# A minibinder for a Catellatospora CBS domain-containing protein

Target sequence: MDMLMVRDIMTGAPIHVDRQAPMVDVARLMREHGIDDVLVTDGDKLLGVVTARDLVLALADDLDPHNTTAEDLAGPEPISVHAEDGVDEAVRLMRAHELHRLPVLEAERVVGMVTWIDVDRPTGRADR

Starting binder sequence: MTERERLFERLKKELLKALKRFAKRNPNKRVVREARDKLEEFFDTPDPDDLDKINQAAIEFIIIILDIEERNRR

Modelled complex:
């Protein structure tokens, strides 16, 4: 297997919220899609990620869920990969940072998500 | 104790803090009991090593609290 790129296995149309989305909308999106993190964007530009733990911490710190936005909750500098990176780079980042999903970028634009399940099934799509 | 068990215990502490803050914001004892009962279901989760289940339970608790607060603003 010479090279398999992240774009070859990723899911397009990433699940995300606008930077000004209220905390309640982030939580509902997580439940609706069965996910425990949500990308925060301004248009196509990735600003950060909000996790289920971030929501718990916000409630524990008594943040107002109707006046707290996704941007307020988001951690800095999400770990990501580029669409043209090799799948091995995505695997490396997931292991090194204990992440099960990575946003996929072209320049600063979010174009997809790659998950641990995606990297476990690369043989279905790879040119060998 | 495993790392997953440590994460679960830490999440329990944060959820209890969230419930305490919720109780301060909501003088209606029936509403607070509803949220407490949901949190107790989370603590009775039988497999603390399954992080996906733990996260989903936390999300469900968070949604219950947020829905109750939305109803109380009306």
């Amino acid at each position: 297997m010479d090279m398999l790129m992240v774009r070859d296995i990723m899911t397009g149309a990433p699940i995300h919220v606008d930077r000004q989305a209220p905390m309640v909308d982030v939580a509902r999106l997580m439940r609706e899609h069965g996910i425990d993190d949500v990308l925060v964007t301004d248009g196509d530009k990735l600003l950060g990620v909000v996790t289920a733990r971030d929501l718990v911490l916000a409630l524990a710190d008594d943040l107002d869920p109707h006046n707290t936005t996704a941007e307020d909750l988001a951690g800095p500098e999400p770990i990501s990969v580029h669409a043209e990176d090799g799948v091995d780079e995505a695997v490396r980042l997931m292991r090194a940072h204990e992440l099960h999903r990575l946003p996929v970028l072209e320049a600063e634009r979010v174009v997809g998500m790659v998950t641990w399940i995606d990297v476990d099934r690369p043989t279905g799509r790879a040119d060998r | 104790m495993t790392e997953r068990e440590r994460l679960f215990e830490r999440l329990k502490k944060e959820l209890l803090k969230a419930l305490k803050r919720f109780a301060k914001r909501n003088p209606n004892k029936r509403v607070v009991r509803e949220a407490r009962d949901k949190l107790e279901e989370f603590f009775d989760t039988p497999d603390p090593d399954d992080l996906d289940k733990i996260n989903q339970a936390a999300i469900e608790f968070i949604i219950i609290i947020l829905d109750i607060e939305e109803r109380n603003r009306r």

All structures and effects on binding were computed rather than measured, with a model judging each interface.

## Around target Val56 and Ala27

The first variant, Glu14→Asp in binder helix 1, ranked about level with the starting design. Glu14 had rested against target Leu57. The shorter aspartate kept that contact and formed a salt bridge with target Arg53, but the new charge pair brought no clear benefit. The starting design remained the parent sequence.

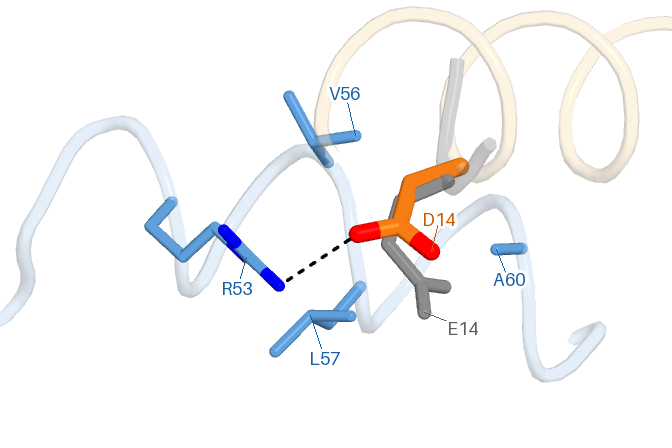
Binder Glu14→Asp is shown with the old side chain in gray, the new one in orange, and target Arg53, Val56, Leu57 and Ala60 in blue. Throughout, dashed lines are the polar contacts of just the one model drawn; the text goes by what most predictions agree on, which may be fewer bonds.

Leu15→Lys, at the next binder position, gave a poorer predicted binder and was dropped. Leucine had made a hydrophobic contact with target Val56, whereas the lysine variant could not be placed reliably on the target. A charged side chain was probably costly to bury against valine.

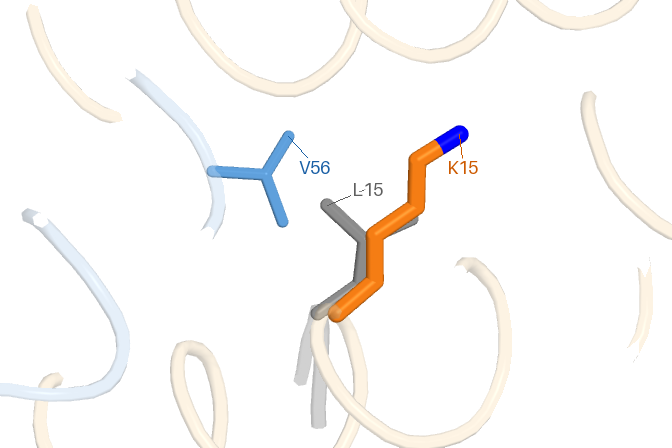
Binder Leu15→Lys is shown beside target Val56.

Arg10→Met + Ile63→Val, in binder helices 1 and 3, ranked higher and became the parent sequence. Arg10 had sat close to the positive charge of target Arg53, while the neutral methionine made no consistent target contact at this stage. Val63 still met target Ala27 and Arg31 but lost the contact that isoleucine had made with Arg28. Relief of charge repulsion was a plausible reason for the gain, although neither mutation was tested alone.

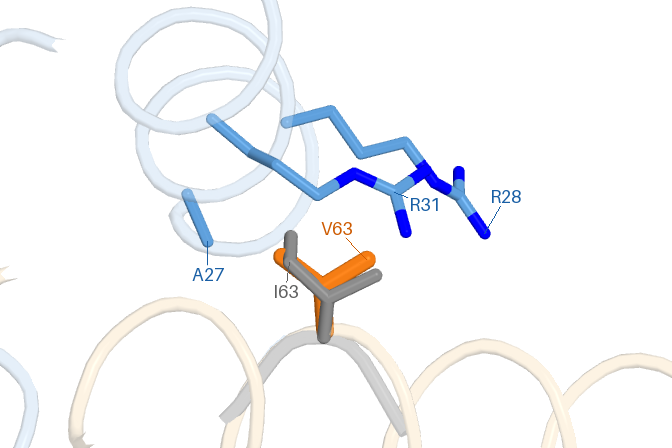
Binder Ile63→Val is shown with target Ala27, Arg28 and Arg31.

## The face of binder helix 3

Glu60→Ile in helix 3 was computed to be strongly unfavorable and was not kept. Glu60 had only grazed target Arg31, yet the isoleucine variant had no dependable modelled binding position. That light contact did not explain so large a drop, though an acid may have suited the positive surroundings even without close pairing.

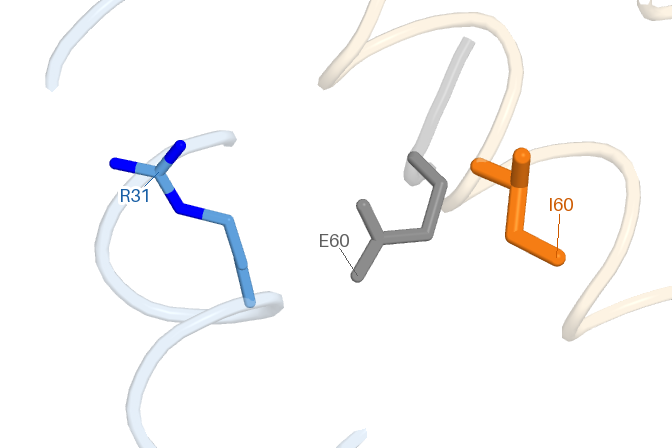
Binder Glu60→Ile is shown next to target Arg31.

Glu60→Tyr also came out far behind the parent sequence. The glancing contact with target Arg31 gave way to a complex whose arrangement was uncertain. Aromatic rings can stack against arginine, but nothing suggested that tyrosine could stand in for the acid here.

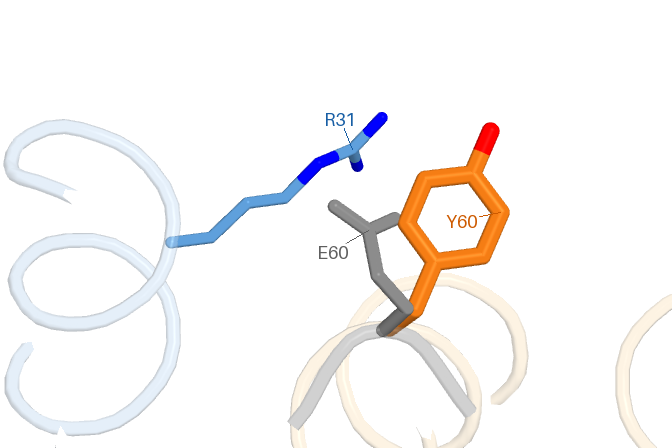
Binder Glu60→Tyr is shown next to target Arg31.

With Asn55→Arg, earlier in helix 3, the design ranked lower. Asn55 had hydrogen-bonded to target Asp36 and fitted against both Asp36 and Ala52. Although arginine could in principle pair with the aspartate, no convincing complex emerged. The site may have suited a compact polar side chain, and asparagine was retained.

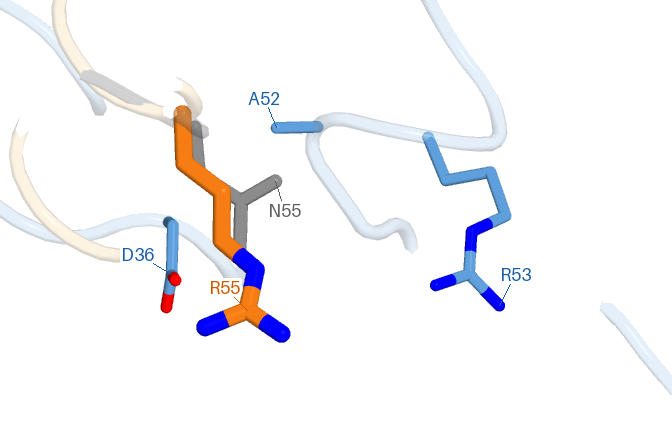
Binder Asn55→Arg is shown among target Asp36, Ala52 and Arg53.

Leu15→Thr + Gln56→Val, spanning helices 1 and 3, was a much poorer predicted binder and was discarded. In the parent sequence, Leu15 lay against target Val56, while Gln56 touched target Gly34 and hydrogen-bonded to the backbone of Ile35 in the same loop. The variant's placement was too uncertain to assign contacts. Threonine offers less hydrophobic surface, a valine side chain cannot hydrogen-bond, and both are β-branched and less suited to helices, so either mutation could have contributed.

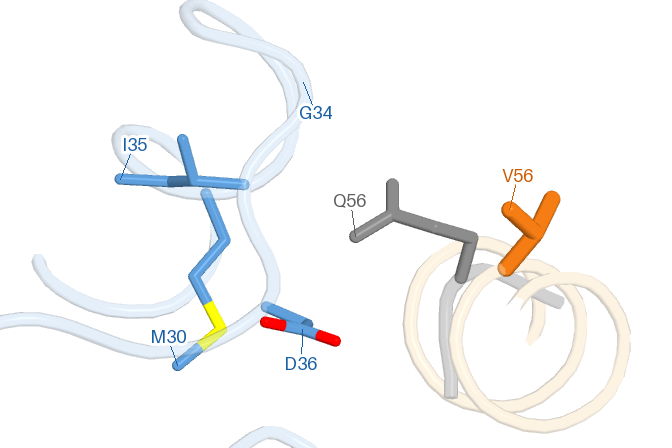
Binder Gln56→Val is shown with target Met30, Gly34, Ile35 and Asp36.

Ile62→Tyr + Glu70→Tyr, both in helix 3, ranked far lower and left the parent sequence unchanged. Ile62 had nestled among target Leu55, Val56 and Leu59, and Glu70 had formed a salt bridge with target Arg28. With the tyrosines, the binder found no reliable fit. Crowding of the hydrophobic patch and loss of the charge pair were both plausible causes, which this variant could not separate.

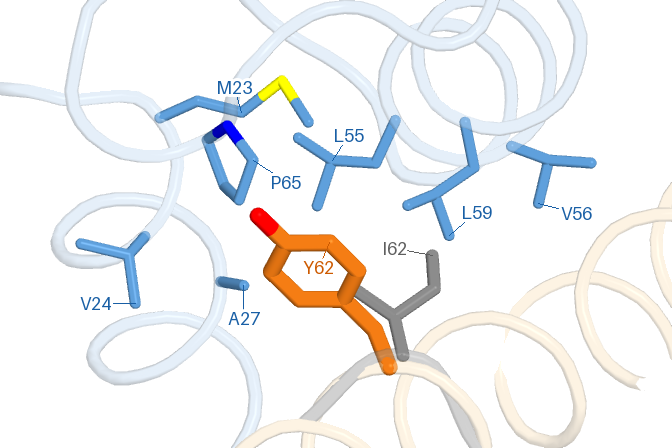
Binder Ile62→Tyr is shown with target residues including Leu55, Val56 and Leu59.

## Binder helix 1 along target Leu59 to Asp62

Ala18→Met + Arg25→His came out behind in the prediction and was not carried forward. Met18 contacted target Leu59 as alanine had, but His25 lost the salt bridge to target Asp62 and made no lasting contact in its place. Nearby, the hydrogen bond from binder Arg21 moved from the backbone of target Ala60 to that of Leu59, and binder Glu14 and Lys17 lost contact with target Leu57 and Ala60, respectively. A new salt bridge from binder Glu60 to target Arg31 did not compensate. The bulkier methionine may have shifted helix 1, but the missing charge at position 25 could also have mattered.

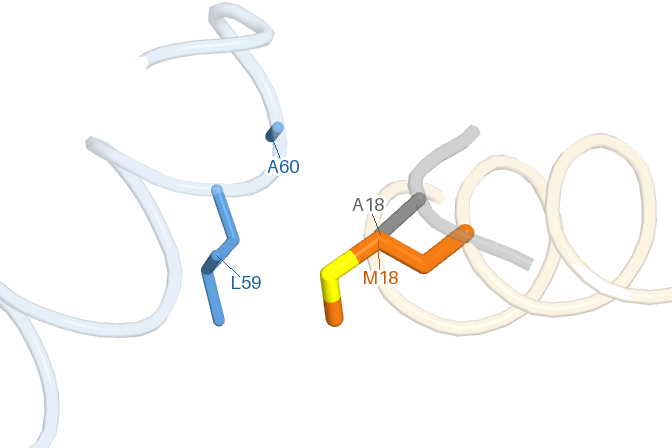
Binder Ala18→Met is shown beside target Leu59 and Ala60.

Lys17→Val was computed to be roughly neutral, so lysine stayed. Valine preserved the contact with target Ala60 but gave up a salt bridge to target Asp61, while binder Glu60 gained one with target Arg31. Either the lysine's charge pair contributed little or the changes offset each other.

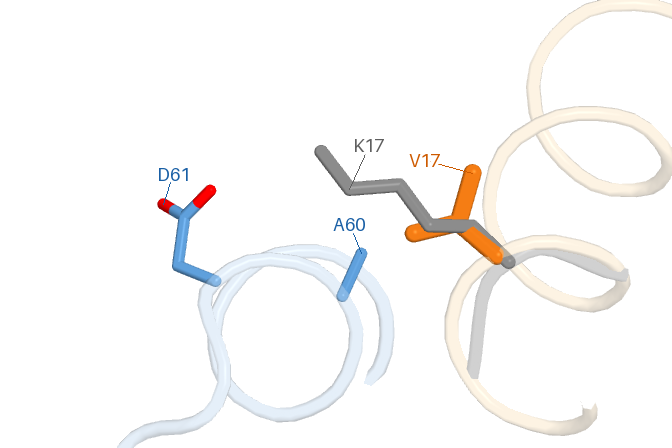
Binder Lys17→Val is shown beside target Ala60 and Asp61.

Arg21→His, one helical turn further along, produced a far better predicted binder and entered the parent sequence. Like arginine, histidine hydrogen-bonded to the backbone of target Ala60 and lay against Asp62, and it added close contact with Ala60 itself. The compact ring may have fitted the end of this target helix with less loss of flexibility than a long arginine. Still, the modest change in contacts did not fully explain the size of the gain.

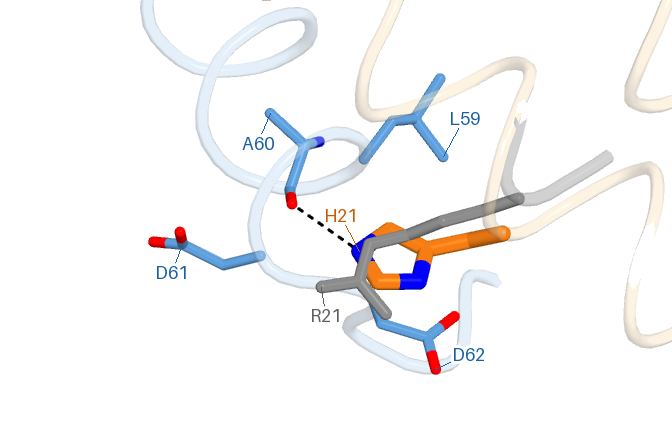
Binder Arg21→His is shown with target Leu59, Ala60, Asp61 and Asp62.

## Around target Arg28, Arg31, Asp36 and Arg53

Leu66→Ala + Asp67→Thr, late in helix 3, ranked lower than the new parent sequence and was set aside. Ala66 still reached target Val24 and Pro65, and Thr67 replaced the salt bridge to target Arg28 with a hydrogen bond. Elsewhere, binder Leu7 and Leu11 came into contact with target Arg53, while binder Gln56 lost its hydrogen bond to the target Ile35 backbone. Reduced hydrophobic bulk, the loss of an acid, or both may have caused the decline.

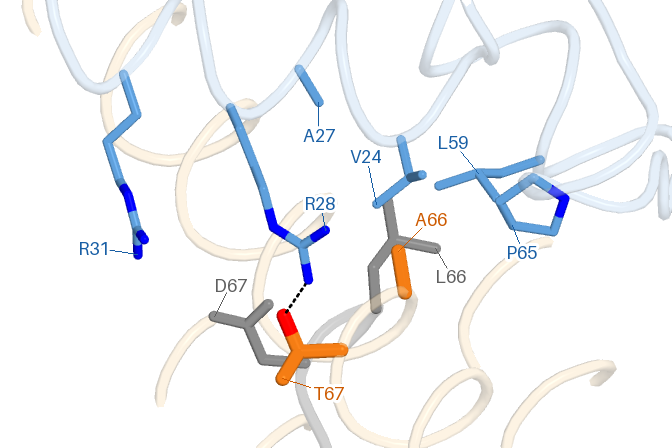
Binder Leu66→Ala + Asp67→Thr is shown with target residues including Val24, Arg28 and Pro65.

Glu14→Asp, tried again in the current parent sequence, left the ranking essentially unchanged and was not adopted. By now Glu14 lay across target Val56, Leu57 and Ala60. Aspartate kept only Ala60 of these and formed a salt bridge with target Arg53, while binder Met10 lost a contact it had acquired with that arginine. The charge pairing may have balanced the lost packing.

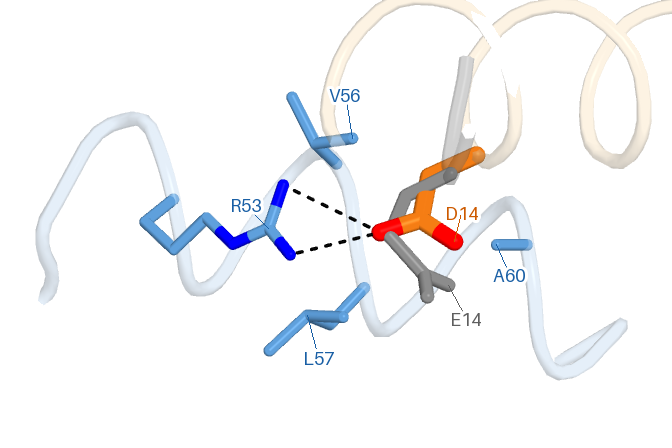
Binder Glu14→Asp is shown with target Arg53, Val56, Leu57 and Ala60.

Asp52→Ser + Ile59→Val, in helix 3, came out about even, and neither mutation was kept. Serine removed a negative charge close to target Asp36 but only brushed that residue. Val59 retained the contacts with target Met30, Arg31 and Ala52 and no longer reached Asp36. Reduced repulsion might have cancelled reduced packing, or both effects might have been small.

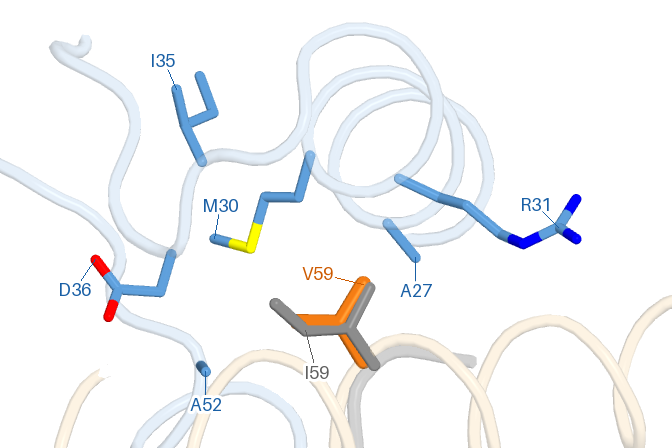
Binder Ile59→Val is shown with target residues including Met30, Arg31, Asp36 and Ala52.

Glu60→Phe was computed to be unfavorable, so glutamate remained. Both side chains leaned against target Arg31, but phenylalanine offered no complementary charge. Together with the isoleucine and tyrosine variants, this suggested that the position favored an acid over a bulky uncharged group.

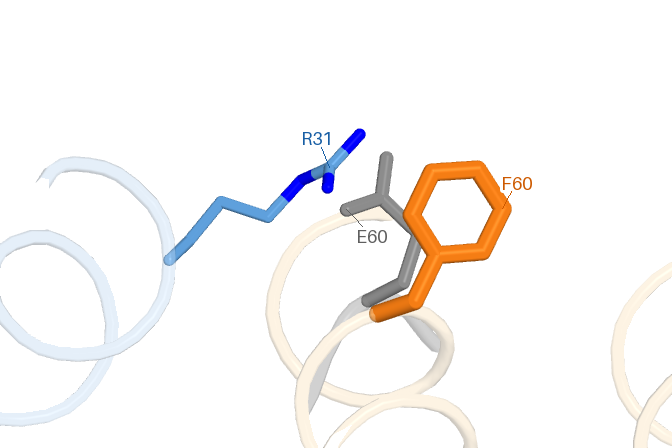
Binder Glu60→Phe is shown next to target Arg31.

Back in helix 1, Glu14→Val ranked far lower and was rejected. Valine still touched target Val56 and Leu57 but not Ala60. Contacts from binder Met10 to target Arg53 and from binder Asn55 to target Ala52 also disappeared. Since aspartate had been tolerated, shorter reach alone seemed an unlikely cause. Losing the negative charge near target Arg53, or introducing a β-branched residue into the helix, fitted the results better.

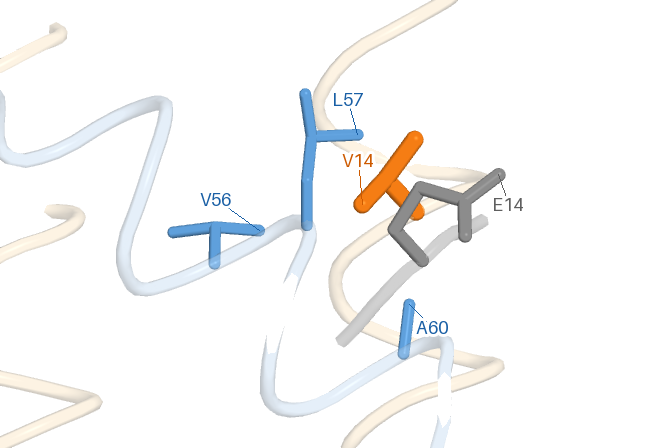
Binder Glu14→Val is shown against target Val56, Leu57 and Ala60.

Glu14→Val + Asn55→Phe fell far behind in the prediction and was also dropped. The pair removed the glutamate lying across target Val56, Leu57 and Ala60 and the amide that hydrogen-bonded to target Asp36, and no trustworthy bound arrangement was found. Because Glu14→Val had been strongly unfavorable alone, the effect of phenylalanine remained unclear.

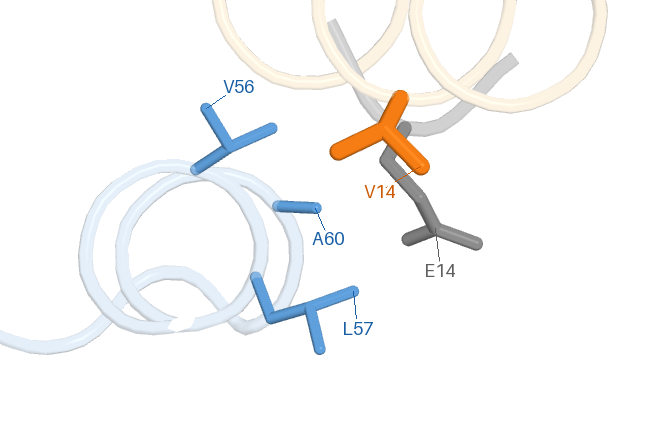
The binder's Glu14→Val mutation is shown with target Val56, Leu57 and Ala60.

Asp52→His, early in helix 3, came out ahead and was carried forward. Where aspartate had placed a like charge beside target Asp36, histidine rested against that residue and hydrogen-bonded to it. Binder Gln56 also gained a hydrogen bond to Asp36, and binder Asp67 gained a salt bridge to target Arg31, although binder Ile59 lost its contact with Asp36. Supplying a partner for the target acid probably mattered beyond removing repulsion. The level result with serine fitted this reading, though that variant had also carried Ile59→Val.

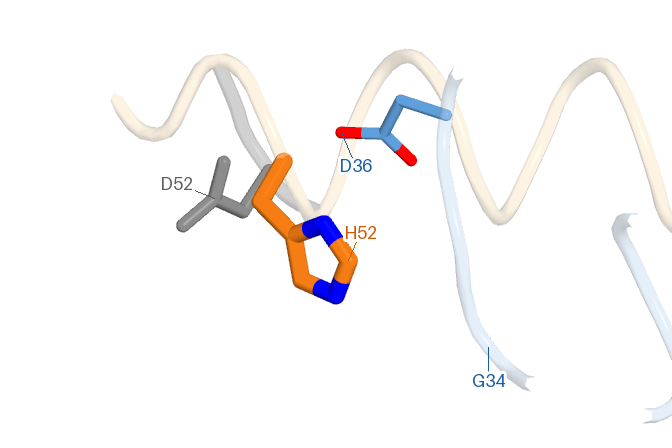
Binder Asp52→His is shown beside target Gly34 and Asp36.

## The whole interface

The best design carried Arg10→Met + Arg21→His + Asp52→His + Ile63→Val. It was a far better predicted binder than the starting design, and its interface was modelled with confidence.

Final binder sequence: MTERERLFEMLKKELLKALKHFAKRNPNKRVVREARDKLEEFFDTPDPDDLHKINQAAIEFIVIILDIEERNRR

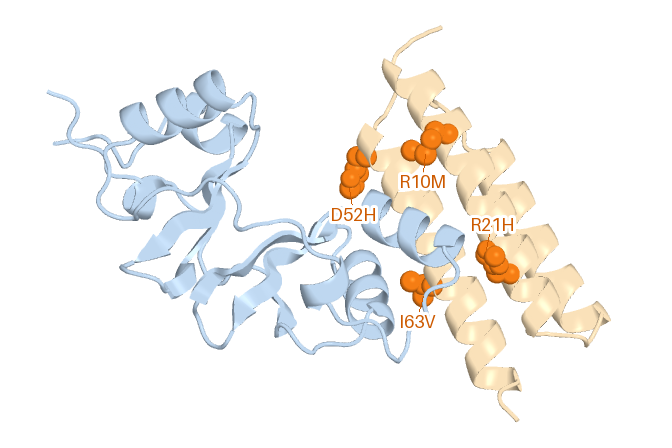
The final complex is shown with the target in pale blue, the binder in pale orange, and side chains that differ from the start as orange spheres.

The predictions favored a hydrophobic center shared between two binder helices. Leu11, Leu15, Ala18 and Ile62 covered the target patch of Leu55, Val56 and Leu59. Binder Ile59, Val63 and Leu66 extended that surface toward target Met30, Ala27 and Val24.

Around this center, the predictions favored complementary polar groups. Binder Glu60, Asp67 and Glu70 faced target Arg28 and Arg31, and binder Arg25 paired with target Asp62. Histidine was preferred at position 21, against target Ala60, and at position 52, where it joined Asn55 and Gln56 around target Asp36. Position 14 accepted either acid, and position 17 tolerated valine.

The predictions argued against lysine at binder position 15, valine at 14, arginine at 55, and bulky uncharged residues at 60. Paired mutations gave less certain warnings against enlarging positions 18 or 62, shrinking 66, or removing the charges at 25, 67 or 70. The best-ranked design also avoided like charges across the interface, with methionine at binder position 10 beside target Arg53 and a hydrogen-bonding histidine at position 52 beside target Asp36.